# Fitting a helical minibinder to an EthD domain

The site on this EthD domain-containing protein from Halomonas posed a problem of mixed chemistry. Its F67, I71, F79, I92 and V94 form an oily patch between helices and a strand, with acidic D72, E80 and E89 around the rim. A binder has to cover the patch while accommodating the charges beside it.

Target sequence: MIDILVMYPNRDGMTFDEGYYLNHHIPLAMRLLDDYGLKFIRVAKGAEHDSPFYLVTYMGFETKEVFNKAIDEVGSEIFEDISKFTNVEPLIQVGEPVVNDRMP

Starting binder: SDLDRLDDDEVDELRRRLVGFALRIEFKLSLQGTEESRRDIRRVARFRRRLRRAEDRAQLERALASLDELPPEIARQFVNEMLAIIREIIAARQ

The two are predicted to dock like this:
């Protein structure tokens, strides 16, 4: 399993269209990634006004190989959509889980 | 320049698609997990920021001029993708 974080930092002057994100962008990503071993997706807003990130999306994919294929085949369509909901440059991290227990 | 063939809406479409391509490159570099790839991720992320912040044709051209700050192989990928997107945009005209 490989874990993907997409993090939108809190910044002065940022805009983020949460309605578009939840109602259009996330459904688009789920539809496109469903055939590429997407195991879970969790979207969480920063709990406090001054949280480091306005919003974080956390995803799990079955393997590095299937994720790499997803990026090649549908990644551009997902990433091109980002400008429709935010002016913030997302941070990304590819993670390898070292503890995988109590998953829903 | 190659951008002279595009109208303003098409220039903005090219910009958005190149921003997406940059993020794709960053993810692929992240999968490699080396010291060199981490440095390259930062370079690509900086270039992506310049592309994303470009507000008009002149600013996009200035951002694209910084392609030579990227590793040659990555810069070549961006040039190839840019030319492919431009051909697609032009071909989509009626």
């Amino acid at each position: 399993m490989i874990d993907i974080l997409v993090m939108y930092p809190n910044r002065d002057g940022m805009t983020f269209d949460e309605g578009y994100y939840l109602n259009h962008h996330i459904p688009l990503a789920m539809r496109l990634l469903d055939d590429y071993g997407l195991k879970f997706i969790r979207v969480a807003k920063g709990a406090e006004h001054d949280s480091p990130f306005y919003l974080v999306t956390y995803m799990g994919f079955e393997t590095k190989e299937v994720f790499n294929k997803a990026i090649d085949e549908v990644g551009s369509e997902i990433f091109e959509d980002i400008s429709k909901f935010t002016n913030v440059e997302p941070l990304i991290q590819v993670g390898e889980p070292v503890v995988n227990d109590r998953m829903p | 320049s190659d951008l002279d063939r595009l109208d303003d809406d098409e220039v903005d479409e090219l910009r958005r698609r190149l921003v997406g391509f940059a993020l794709r490159i960053e993810f692929k570099l992240s999968l490699q997990g080396t010291e060199e790839s981490r440095r390259d991720i930062r370079r690509v992320a900086r270039f992506r920021r310049r592309l994303r912040r470009a507000e008009d044709r002149a600013q996009l051209e200035r951002a694209l001029a910084s392609l030579d700050e990227l590793p040659p192989e990555i810069a070549r990928q961006f040039v190839n993708e840019m030319l492919a997107i431009i051909r697609e945009i032009i071909a989509a005209r009626q």

The 94-residue binder laid its first helix across the patch, while its second reached the target loop containing E89. All structures and effects here come from computer predictions of the complex, and none was measured. Each mutant was built on, and compared with, the best design so far, called the reference.

## The first helix and the hydrophobic patch

The first mutant combined L to A at position 23 with R to I at position 24. Binder L23 had rested against the target's F79 and I92, and R24 against I71 and F79. The result was a large predicted loss. No reliable binding arrangement emerged, so the contacts could not assign blame.

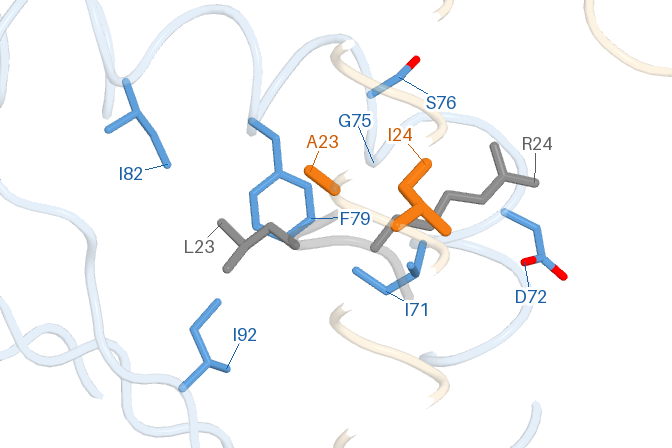
L to A at position 23 and R to I at position 24 near target I71, F79 and I92, with old side chains gray, new ones orange and target residues blue. Each close-up shows one of several predicted models, with close polar atoms joined by dashes; only those that persist from model to model count as bonds in the text.

Next came L to Q at position 23 alone, replacing the same leucine beside target F79 and I92. This was expected to hurt badly, and again the model could not place the binder with confidence. Since both alanine and glutamine appeared in large losses, the position probably needs hydrophobic bulk.

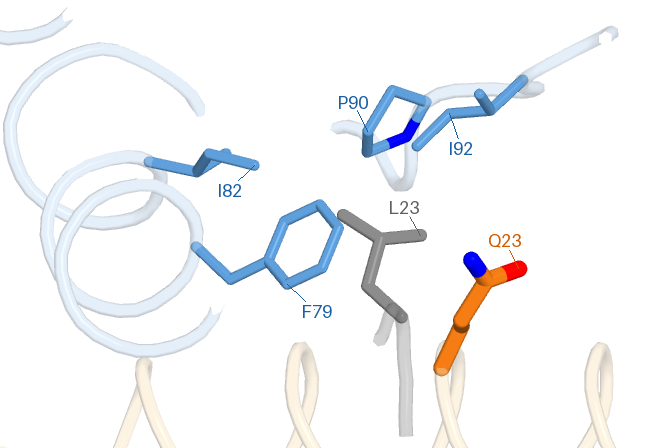
L to Q at position 23, with target F79, I82, P90 and I92.

S to M at position 30 changed a small residue that touched target V94. It brought a predicted gain and became the reference. Methionine lay along the target strand at I92, Q93 and V94, suggesting that a longer side chain could use surface beyond serine's reach.

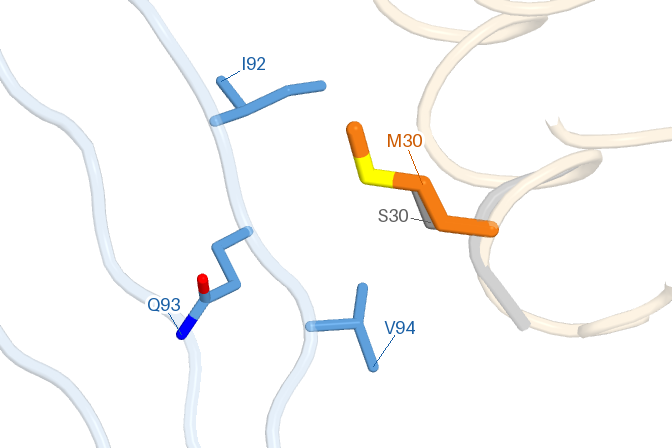
S to M at position 30, with target I92, Q93 and V94.

The following mutant paired R to A at position 24 with F to L at position 27. The arginine had touched target I71 and F79 and now also formed a salt bridge with D72, while the phenylalanine met I4, F67, I71, F79, I92 and V94. The pair was expected to enhance affinity and was carried forward. A24 kept F79, and L27 kept F67, I71, F79 and I92. Binder K28 lost its contacts with N68 and I71, but binder F21 gained S76 and E80, and binder E81 reached E80. Smaller side chains may have let the helix settle differently, though neither mutation could be credited alone.

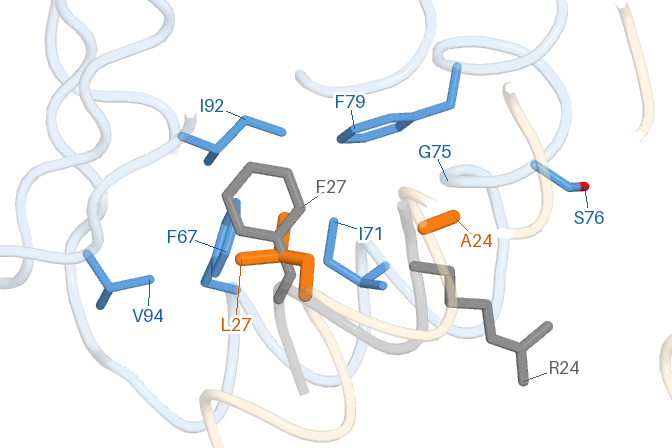
R to A at position 24 and F to L at position 27, with target F67, I71, F79 and I92.

G to P at position 20 was tried with L to Y at position 27. The glycine had only grazed target F79 and E80, whereas the leucine sat in the middle of the patch. This mutant was predicted to bind far more weakly and had no dependable placement. Proline disrupts helices, and tyrosine could have buried an unpartnered hydroxyl, so either might have been responsible.

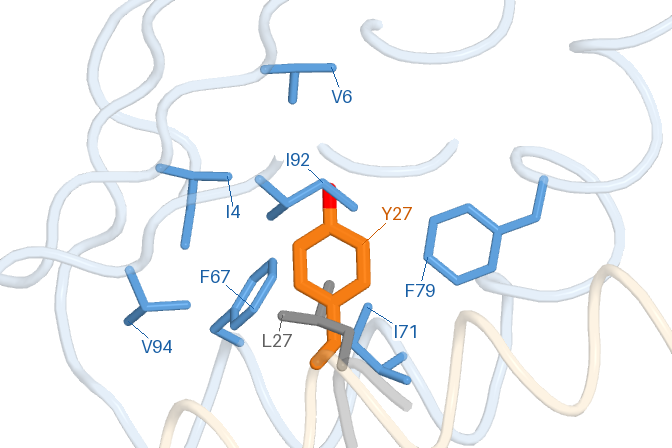
L to Y at position 27, with target F67, I71, F79 and I92.

Another pair was F to Y at position 21 and L to W at position 31. Binder F21 had touched target S76 and E80; L31 had met K64, F67, N68 and V94, with a backbone hydrogen bond to K64. A large predicted loss followed. Tryptophan reached I2 and E96 but left N68, and both Y21 and binder E81 lost E80. The bulky ring may have shifted the helix, although this pair alone could not establish that.

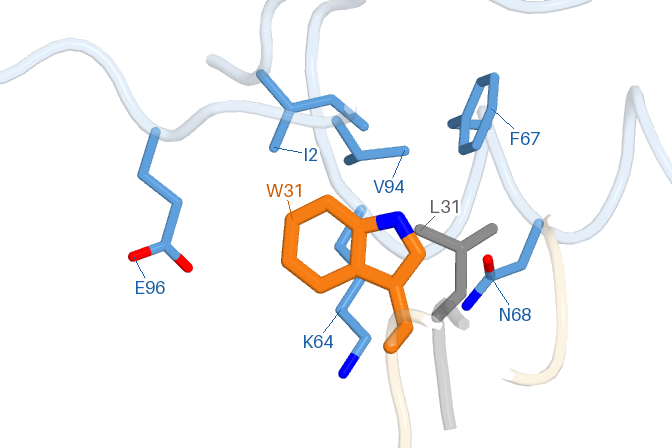
L to W at position 31, with target I2, K64, F67, N68, V94 and E96.

L to Q at position 27 replaced the leucine lying against target F67, I71, F79 and I92. It was expected to reduce affinity. Glutamine retained only F79 and I92, and binder L23 lost touch with P90. A polar amide was probably a poor match for such oily surroundings.

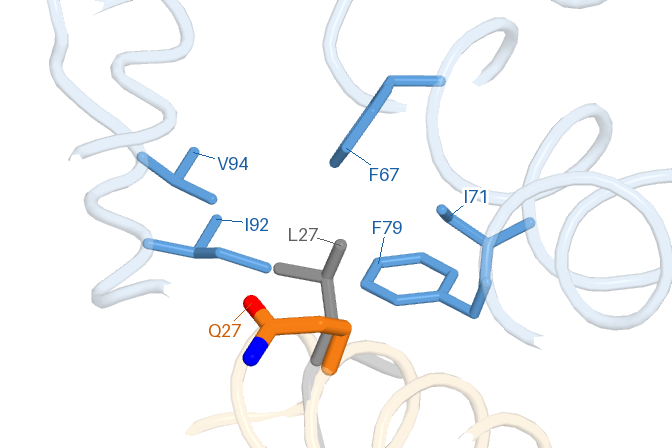
L to Q at position 27, with target F67, I71, F79 and I92.

## The polar rim and the strand edge

R to F at position 48 came with I to R at position 85. Binder R48, on the second helix, had formed a salt bridge with target E89, and I85, on the fourth, had touched E80. Together they were expected to hurt. Phenylalanine stayed beside E89 without the charge pairing, R85 found no steady partner, and binder R17 and F21 lost contacts around E80. The missing salt bridge was one plausible cause.

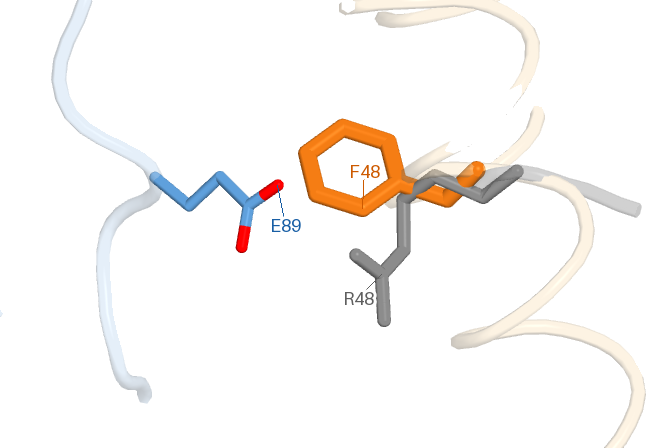
R to F at position 48, with target E89.

K to R at position 28 altered the lysine paired with target D72. Predicted affinity was essentially unchanged, and the reference kept lysine. Arginine made the same salt bridge, so either positive group seemed adequate.

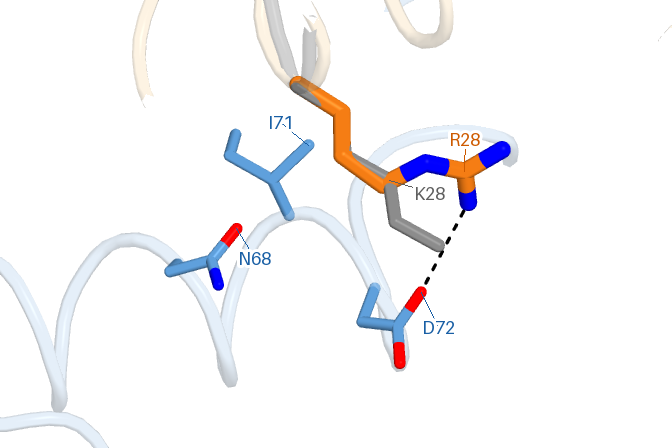
K to R at position 28, with target N68, I71 and D72.

R to K at position 16 exchanged a residue resting on target S83. The outcome was a large predicted gain, and this mutant became the reference. Lysine also rested on S83, leaving the improvement unexplained by the contacts.

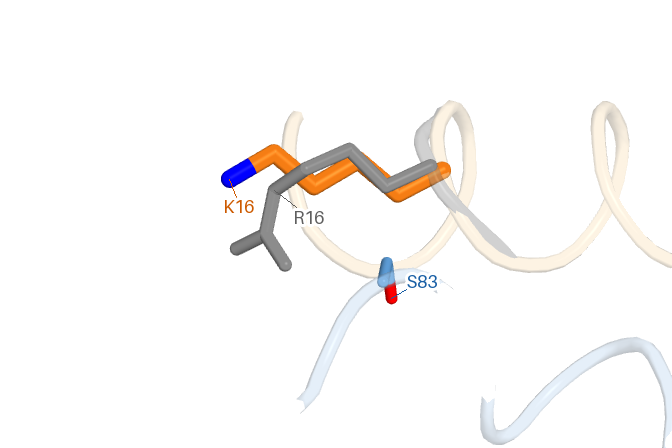
R to K at position 16, with target S83.

R to G at position 15 accompanied M to R at position 30. Binder R15 had no steady target contact, and M30 by now only brushed target I92 and V94. This mutant was predicted to bind more tightly, so both mutations were kept. G15 made no steady contact either, but R30 hydrogen-bonded to the backbone of I92. Arginine offers methionine's reach plus a donor for a strand's backbone carbonyl, which may have helped, though its contribution was not isolated.

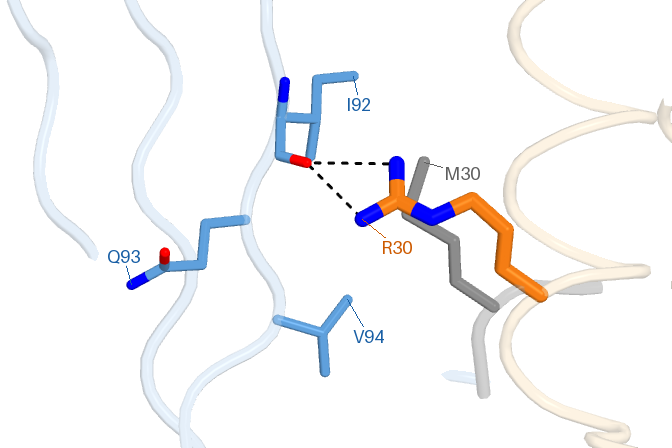
M to R at position 30, with target I92, Q93 and V94.

## Around the target's E80 and E89

E to G at position 81 removed a fourth-helix glutamate that touched target E80 despite their like charges. It was expected to reduce affinity sharply. Glycine made no steady contact, while binder A24 picked up S76. Lost packing or a more flexible helix may have outweighed any relief from repulsion.

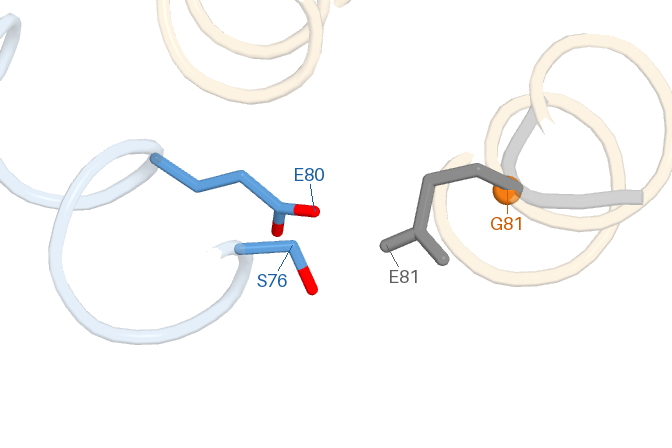
E to G at position 81, with target S76 and E80.

F to Y at position 21 was then tested alone, on the ring touching target S76 and E80. It was predicted to make little difference and was not adopted. Tyrosine kept both contacts. That pointed to W31 as the likelier cause of the loss when the two were combined, although the reference had changed since.

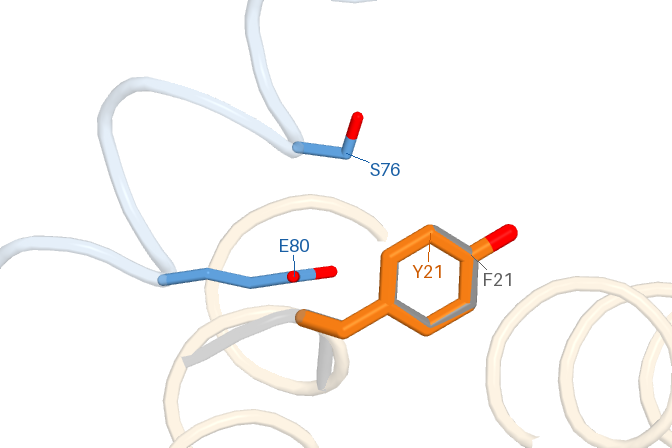
F to Y at position 21, with target S76 and E80.

E to K at position 13 reversed the charge of a residue with no steady target contact. The result was a predicted loss. Lysine found no partner either, and binder I85 lost target E80. Repulsion from the target's nearby K84 was a possible reason.

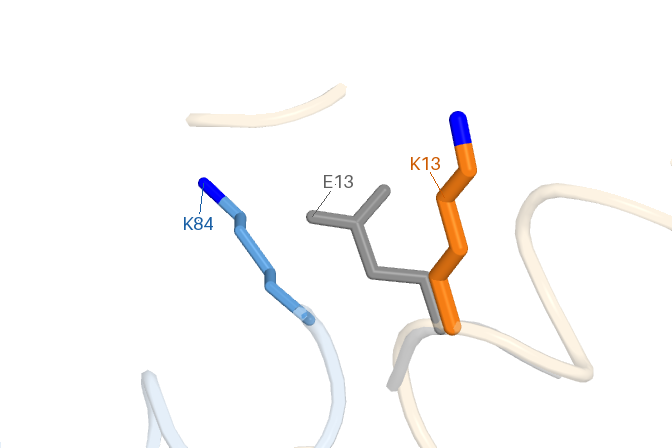
E to K at position 13, with target K84.

E to D at position 13 shortened that same unpartnered glutamate. It was expected neither to help nor to hurt, so glutamate stayed. Aspartate did form a salt bridge with target K84, a reminder that an added contact need not bring a predicted gain.

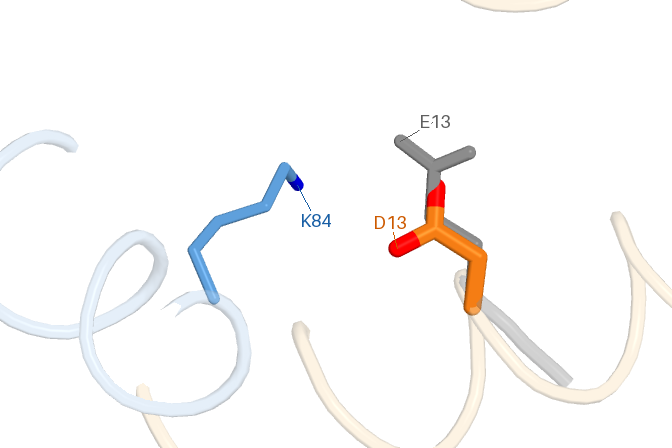
E to D at position 13, with target K84.

F to R at position 21 was combined with K to Y at position 28. Binder F21 had touched target S76 and E80, and K28 had paired with D72. Binding was predicted to be much weaker. R21 gained a salt bridge with E80, while Y28 touched N68 and D72 without one. Elsewhere, binder R48 lost packing against E89, and binder E81 left E80. The new charge pair apparently could not offset these changes, but the two mutations were not separated.

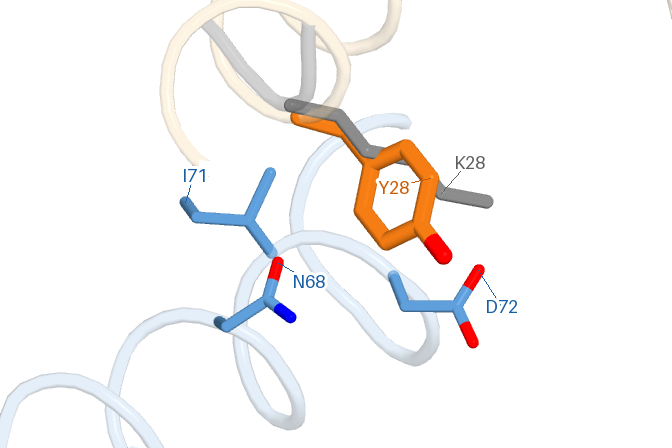
K to Y at position 28, with target N68, I71 and D72.

R to Y at position 48 replaced the arginine that lay against target E89 and formed a salt bridge with it. This was expected to hurt severely. Tyrosine still touched E89 but could not pair with its charge, and binder K16, R17 and F21 lost contacts with S83, E80 and S76, respectively. Together with the phenylalanine result, this suggested that the salt bridge helped position the whole binder.

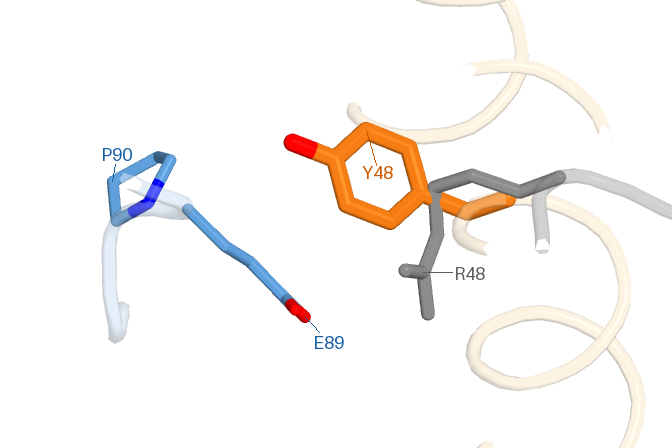
R to Y at position 48, with target E89 and P90.

## The whole interface

The best design carried G15, K16, A24, L27 and R30. It was predicted to bind far more tightly than the starting binder, with a confidently modelled interface.

Final binder: SDLDRLDDDEVDELGKRLVGFALAIELKLRLQGTEESRRDIRRVARFRRRLRRAEDRAQLERALASLDELPPEIARQFVNEMLAIIREIIAARQ

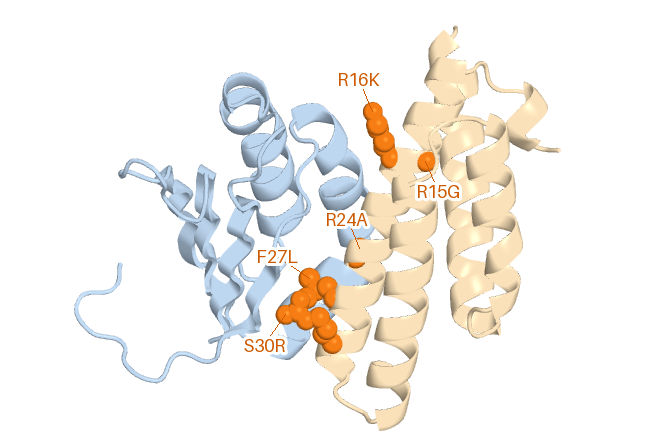
The final complex, with the target pale blue, the binder pale orange and side chains that differ from the start as orange spheres.

The predictions favored a hydrophobic center of moderate bulk: binder L23, L27 and L31 over the target's F67, I71, F79, I92 and V94, with small A24 beside F79. A long side chain at position 30 suited the strand, where arginine could hydrogen-bond to the I92 backbone.

At the rim, they favored positive residues facing the target's acids, especially binder R48 at E89, alongside R52 there, R17 at E80, and lysine or arginine at position 28 for D72. They also favored lysine at 16, an aromatic ring at 21, an acid at 13 and keeping glutamate at 81.

The changes they disfavored were glutamine at 23 or 27, an aromatic at 48, lysine at 13 and glycine at 81. Tryptophan at 31, proline at 20 and tyrosine at 27 or 28 also looked risky, though each appeared only alongside another mutation.